Designing a Minibinder for Ribosomal Protein bS20

The target is small ribosomal subunit protein bS20 from Candidatus Doudnabacteria.

Target sequence: MPNTKSAIKAARQNLKRRVANLKTLDGVRKTAKQVRKFAASGDKTEALKALSAAFAALDKAAKKNVIHRNNASRHKSRLTKLVDKTK

Starting binder sequence: GEEKKEEIKKIEKEAKKELDEFYEIQEKNYEKDDDPEVVEKRIKKVKKLIKKYEKKLPDDSQVLMDLYFELMELQDIKEEILARLKAEEENQ

This is the structural model for those sequences.
């Protein structure tokens, strides 16, 4: 087992990357919750502000390769449709 | 080695195809996004995909992250729908 120390180091790096990725997704989740919250209450002005923040968070997650660009675009489209339906 | 890397790429491609199909079906039926039974069915589908692929792919695989994100979003949406329905019931 000449690479046991190297294998442990690699496992720690993989866990660190997963934790960082999940933290990035949690940030996107929080911005998306705000968009849905304001859309549900009929507050289109605040929903549009929250939408801008959600776009930034989704773009960041895609730039970091945490999620596919296409997945980010689909979520953007879905949130935009929700805000557009808001009075 | 090289054969295992090729196997992982094949599994990732398969998983991505299944996830794209999941999205296509949701986009065709977007008017049912607020139906809690529809949302629950979507949660069950995503959970099945996660169970199918999570032991076959690296922990930080992008398609697994896509699936985890979908599950997180759907669970939040379900919670929000149920809270709204409860509030409406209390206001009657």
């Amino acid at each position: 087992m000449p690479n046991t120390k190297s294998a442990i180091k690699a496992a720690r790096q993989n866990l660190k990357r997963r934790v960082a990725n999940l933290k990035t997704l949690d940030g996107v989740r929080k911005t998306a919750k705000q968009v849905r919250k304001f859309a549900a209450s009929g507050d289109k002005t605040e929903a549009l502000k929250a939408l801008s923040a959600a776009f930034a968070a989704l773009d960041k997650a895609a730039k970091k390769n945490v999620i596919h660009r296409n997945n980010a675009s689909r979520h953007k489209s879905r949130l935009t449709k929700l805000v557009d339906k808001t009075k | 080695g090289e054969e295992k890397k090729e196997e992982i790429k094949k599994i990732e491609k398969e998983a991505k195809k299944e996830l794209d199909e999941f999205y296509e079906i949701q986009e065709k039926n977007y008017e049912k996004d607020d139906d809690p039974e529809v949302v629950e069915k979507r949660i069950k589908k995503v959970k099945k995909l996660i169970k199918k692929y999570e032991k076959k792919l690296p922990d930080d695989s992008q398609v697994l992250m896509d699936l985890y994100f979908e599950l997180m979003e759907l669970q939040d949406i379900k919670e929000e729908i149920l809270a709204r329905l409860k509030a409406e019931e209390e206001n009657q």

All structures and binding outcomes described here are computed predictions, not measurements.

1. The E27D/I77R variant is predicted to bind the target about as well as the starting design, which remains the baseline. In the binder's first helix, E27 forms a salt bridge with target R74; the shorter D27 pairs with both R74 and R78, although binder D20 loses its bridge to R74. In the third helix, I77 rests against target R36, which the like-charged R77 hardly reaches. These gains and losses may cancel.

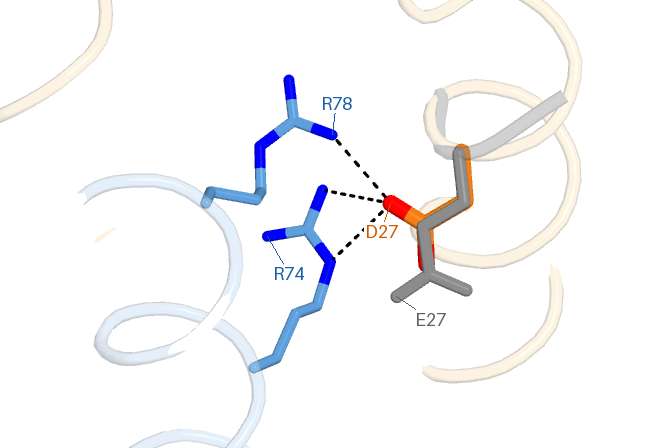
E27D beside target R74 and R78, with the old side chain in gray, the new one in orange and the target's residues in blue. Here and below, any dashes link polar atoms that lie close in one sampled model; the discussion ignores those that don't recur across predictions.

2. For E70R/D76S, the model expects binding to fall sharply. In the baseline's third helix, E70 hydrogen-bonds to target H75, while D76 lies against target R29 and K33 and forms a salt bridge with R29. The candidate has no reliable pose to inspect, but removing two acids and adding an arginine plausibly suits this basic surface poorly.

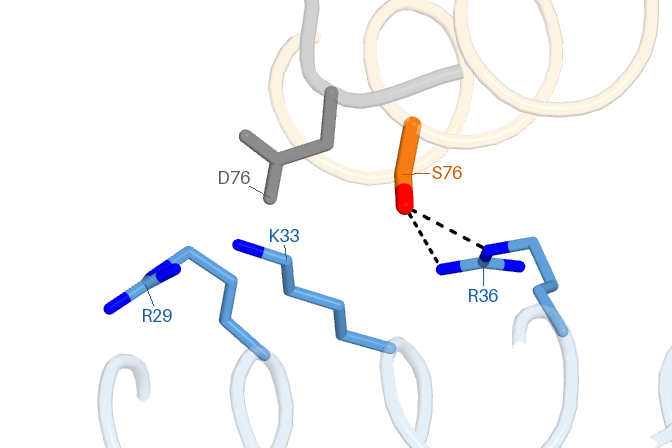
D76S with target R29, K33 and R36.

3. Should Y23K/I77M/E80R be made, recognition of the target is predicted to deteriorate greatly. Y23, in the binder's first helix, hydrogen-bonds to target N71 and packs against N71 and R74; lysine keeps only the packing with R74. M77 and R80 both lose touch with target R36, with which E80 had formed a salt bridge. Here too, added positive charge is a likely liability.

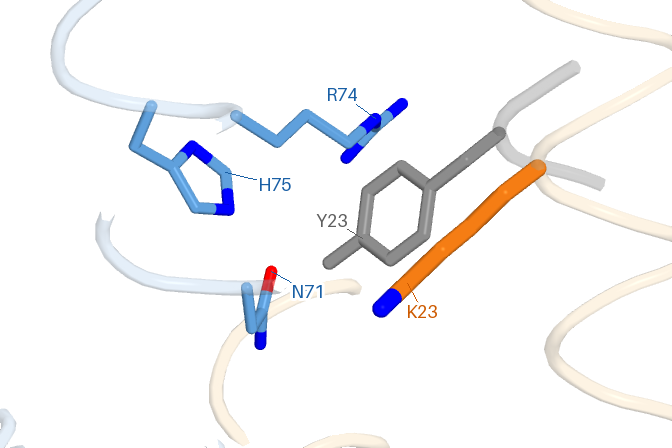
Y23K with target N71, R74 and H75.

4. The F69R/E73W variant probably binds the target far worse, according to the model. F69, in the binder's third helix, occupies a largely nonpolar patch formed by target L25, V28, L58 and H75. Arginine retains only L25 and hydrogen-bonds to the backbone of target V66. The pose shifts, and W73, replacing the acid that paired with target R36, takes over much of the patch. Its bulk apparently does not compensate for the charge at position 69.

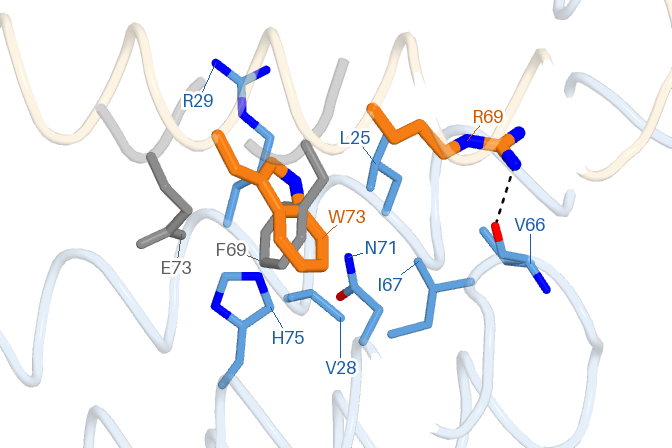
F69R/E73W with target L25, V28, R29, V66, I67, N71 and H75.

5. For D20N/D60Y, the model expects binding to hold, and the baseline is unchanged. N20, in the binder's first helix, gives up the salt bridge to target R74. In a binder loop, Y60 exchanges a salt bridge with target R17 for packing against N14 and R17. Binder E27 also picks up target R78, so other contacts may cover for the two lost acids.

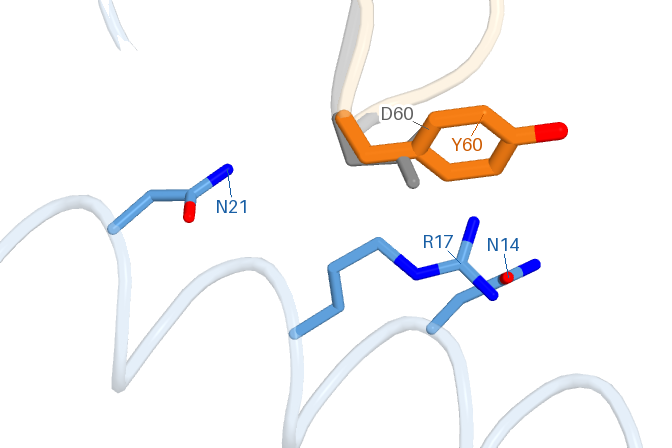
D60Y with target N14, R17 and N21.

6. Should D66F/F69H be made, recognition is predicted to deteriorate. D66, in the binder's third helix, hydrogen-bonds to target N71 and to the backbone of target H68. Phenylalanine can make neither bond, and instead lies along the target loop from N65 to H68 in a different pose. The more polar H69 keeps only target L25 from the nonpolar patch. Either substitution could explain the decline.

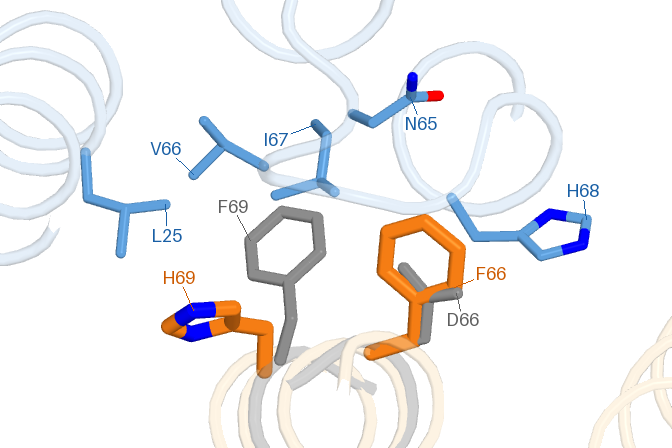
D66F/F69H with target L25, N65, V66, I67 and H68, the old binder laid onto the new pose.

7. The M65W/D76W/I77Y variant is predicted to bind far worse. Binder M65 normally fits against target N21, L25 and V66. Tryptophan keeps N21 and V66, bonding to the latter's backbone, but trades L25 for A10 as the pose shifts. W76 leaves target R29 and K33 for M1 and P2, and Y77 moves from target R36 to R78. Three large rings seem hard to accommodate in the original arrangement.

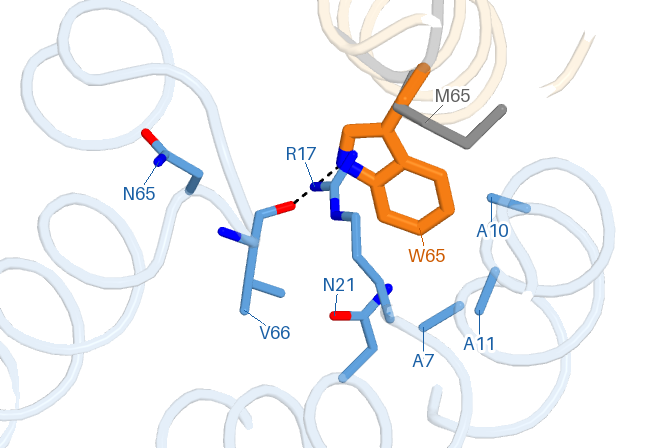
M65W with target A10, N21, V66 and nearby residues, the old binder laid onto the new pose.

8. For K16E/Q62D, the model expects binding to fall. Q62, early in the binder's third helix, hydrogen-bonds to the backbone of target N65 and I67 and packs against I67 and H68. Aspartate, shorter and unable to donate a hydrogen bond, only grazes N65. In the first helix, E16 loses the contact K16 had with target H68. Negative charge alone is evidently not enough, even on a basic target.

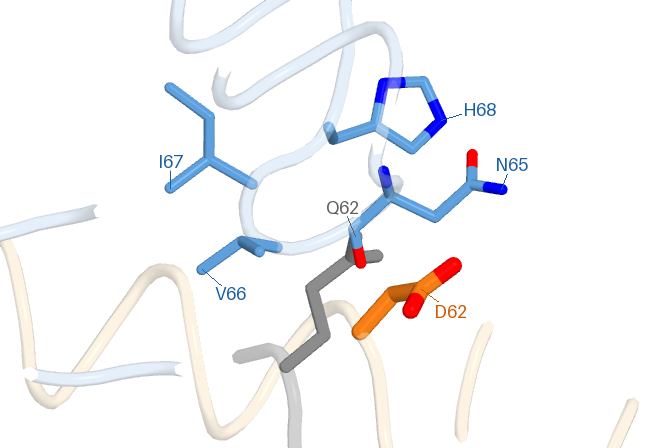
Q62D beside target N65, V66, I67 and H68.

9. Should Q62E/M65K/F69N be made, recognition is expected to deteriorate. Glutamate has the length of glutamine but lacks its amide donor, and binder E62 makes no lasting contact with the target loop. Binder K65 also disengages, N69 merely brushes target L25, and the pose shifts. Losing both the backbone bonds and the neighbouring nonpolar packing probably leaves the third helix poorly seated.

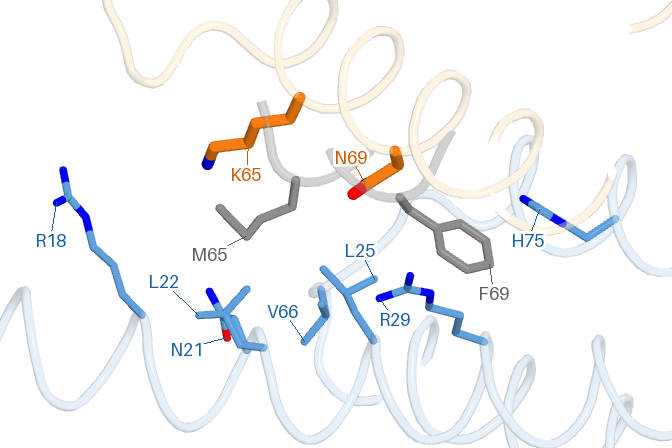
M65K/F69N with target N21, L25, V66, H75 and nearby residues.

10. The D20N/Y68N/D76V variant is predicted to bind far worse. Y68, in the binder's third helix, packs against target R18, a contact the small asparagine does not keep. V76 still touches target R29 and K33 but cannot form a salt bridge. N20 again lets go of target R74, but since that was tolerated in candidate 5, suspicion falls mainly on the other two substitutions.

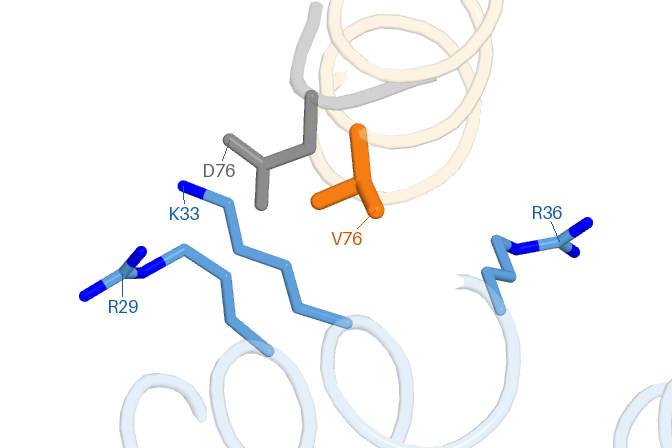
D76V with target R29, K33 and R36.

11. For D66T/E70R/R84L, the model expects binding to fall steeply. The substitutions remove binder D66, which bonds to target H68 and N71, and E70, which bonds to target H75; binder R84 only skims target A40. No dependable pose emerges. Candidate 2 behaved similarly and shares E70R, suggesting that arginine is unwelcome so near target R74 and R78, although neither candidate tests it alone.

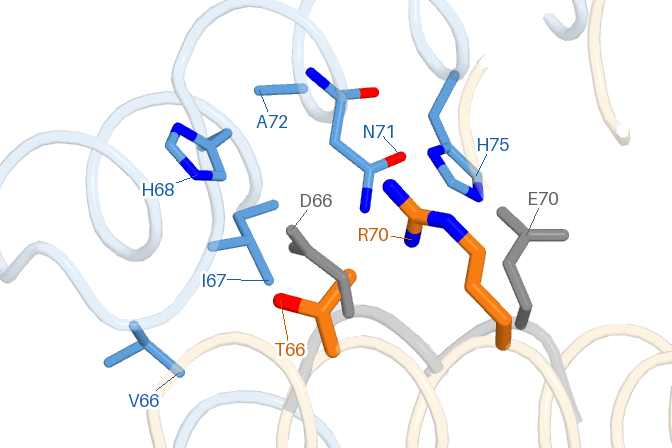
D66T/E70R with target H68, N71, H75 and nearby residues, the variant laid onto the baseline's pose.

12. Should E27D/F69L be made, recognition is predicted to improve, and this candidate becomes the baseline. D27 again pairs with both target R74 and R78. Leucine keeps position 69 nonpolar, touching target V28 and H75, though no longer L25 or L58. Binder K16 and D66 gain hydrogen bonds to target N70 and H68, respectively, while binder D20, E70 and E73 lose polar contacts. A smaller side chain may let the helix settle better, but E27D's earlier neutral result included I77R, so the credit cannot be divided.

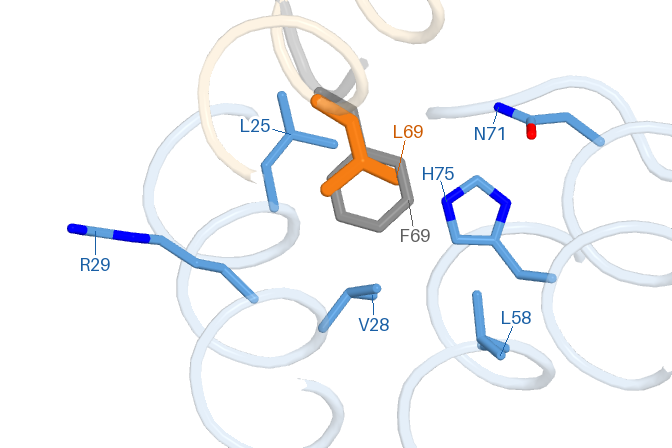
F69L with target L25, V28, R29, L58, N71 and H75.

13. The D27E/Q62D variant is predicted to bind worse than the new baseline. Restored to glutamate, binder position 27 loses its salt bridges to target R74 and R78, although other binder acids take up those arginines. D62 touches target I67 but makes neither of the glutamine's backbone hydrogen bonds. Every acid tried at position 62 has accompanied a predicted decline, consistent with a need for the amide.

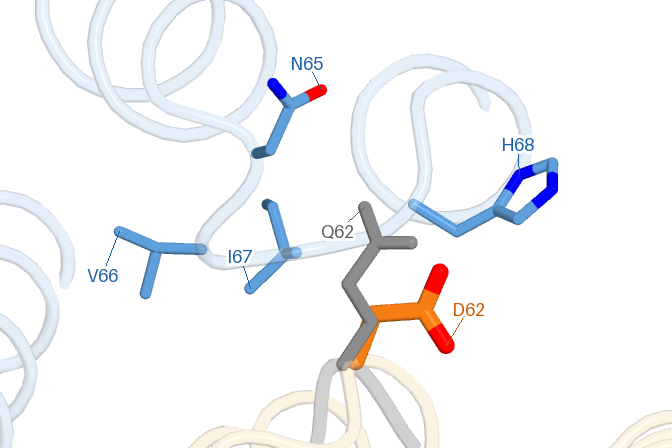
Q62D against target N65, V66, I67 and H68.

14. For K16Y/L69F/D76E, the model expects binding to fall markedly. Y16 keeps its contact with target H68 but loses the hydrogen bond to target N70, and binder D66 loses its new bond to H68. Yet F69 covers more of the nonpolar patch than leucine, and E76 forms salt bridges with target K33 as well as R29. The contacts do not explain so large a decline.

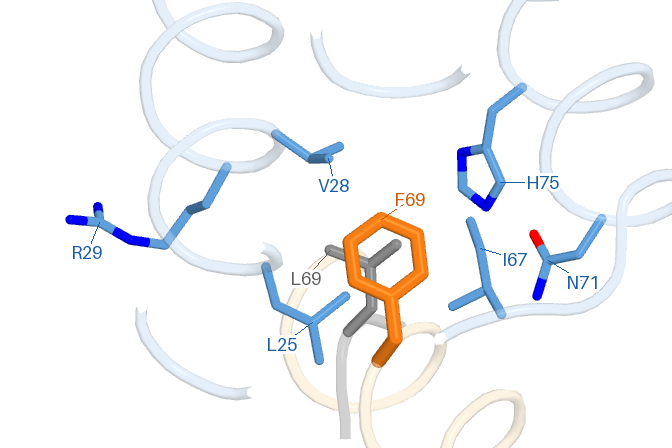
L69F with target L25, V28, R29, I67, N71 and H75.

15. Should K16R/D59P/E73A be made, recognition is predicted to improve, and all three substitutions pass into the baseline. R16 packs against target H68 without the bond to N70, and A73 gives up a hydrogen bond to target H75. In the binder loop, D59 had no stable contact, whereas P59 packs against target N14 and R18 and makes a backbone hydrogen bond to R18. Binder Y68 also engages R18, and L69 reaches target I67. Proline may hold the loop in a useful shape, though its contribution is not isolated.

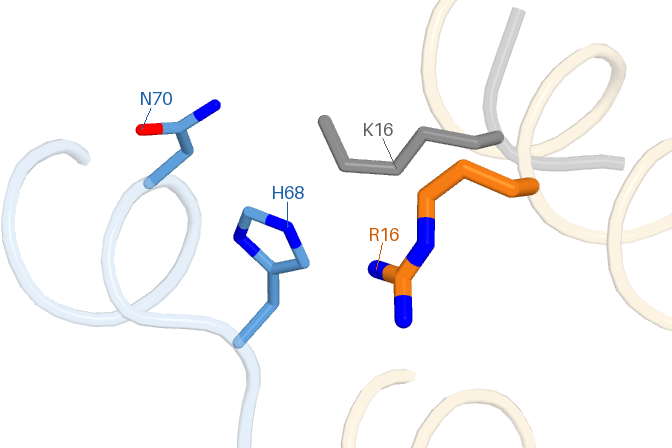
K16R beside target H68 and N70.

16. The D27N/Y68K/L69M variant is predicted to bind worse. Neutral N27 forfeits the salt bridges to target R74 and R78. K68 loses the tyrosine's packing against target R18 and L22 and its hydrogen bond to R18, perhaps through repulsion, and binder P59 and D60 lose contacts nearby. M69 keeps the leucine's partners and adds target L58, so the other two substitutions are the likelier causes.

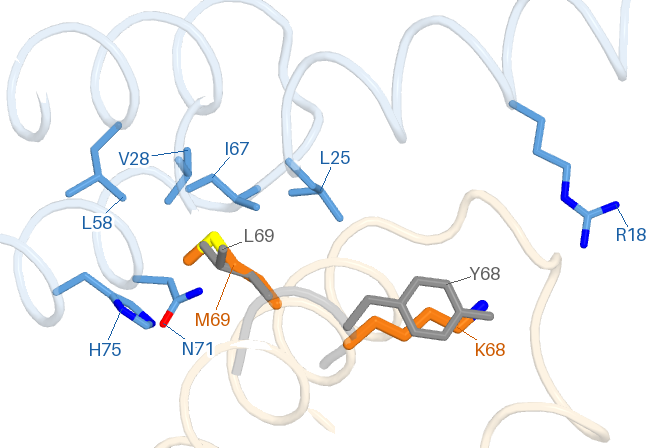
Y68K/L69M with target R18, L25, V28, L58, I67, N71 and H75.

17. For D33E/E70Q, the model expects binding to hold, and the baseline stands. In a binder loop, E33 preserves the salt bridge to target R78. Q70 gives up the bridge that E70 now makes with target R74 and only brushes H75, while binder Y30 gains a contact with target K81. Position 70 therefore seems to tolerate a neutral side chain.

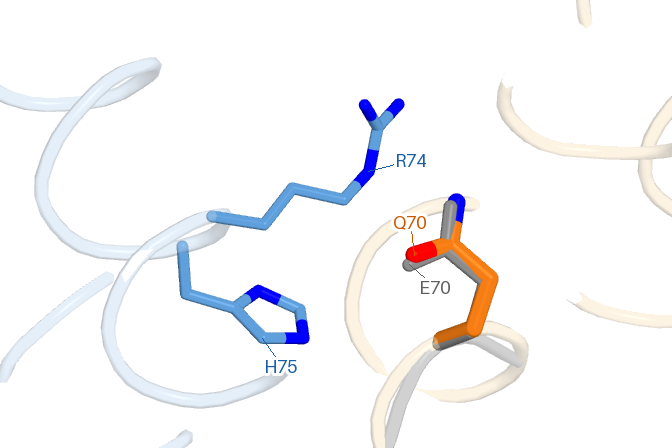
E70Q beside target R74 and H75.

The best design is candidate 15, which carries K16R/E27D/D59P/F69L/E73A and is predicted to bind far better than the starting design, with a confidently modelled interface.

Final binder sequence: GEEKKEEIKKIEKEARKELDEFYEIQDKNYEKDDDPEVVEKRIKKVKKLIKKYEKKLPPDSQVLMDLYLELMALQDIKEEILARLKAEEENQ

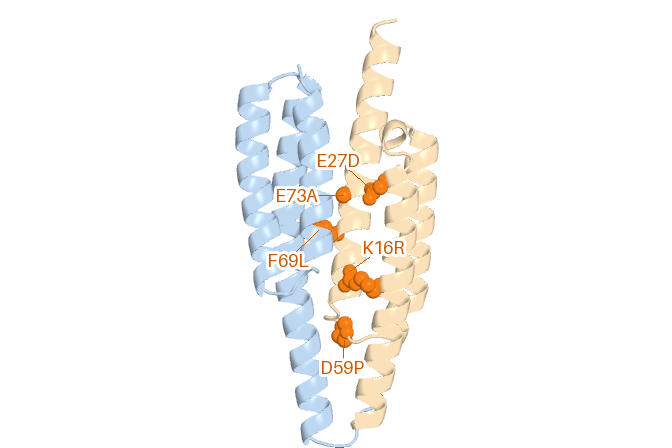
The final complex, with the target in pale blue, the binder in pale orange and the side chains that differ from the start as orange spheres.

The predictions favor a binder with a compact nonpolar centre, well-placed hydrogen bonds and acids around the edge, although every substitution was tested alongside others. At the centre, they favor methionine at binder position 65 and leucine at 69, covering target L25, V28, V66 and I67. Beside these, binder Q62 and D66 bond to the backbone of the target loop from N65 to H68, and binder D66 and Y23 bond to target N71. Target R18 is best served by the binder's tyrosine at 68, with proline at 59 alongside.

Around the edge, the predictions favor aspartate at binder position 27 for target R74 and R78, either acid at 33 for R78, and D76 and E80 for target R29 and R36. Binder positions 20, 60, 70 and 73 appear able to do without their acids in some combinations. The choices to avoid are positive charge at binder positions 23, 68, 70 and 80, an acid at 62, polar or charged side chains at 65 and 69, and bulky rings in place of M65, D66 or D76.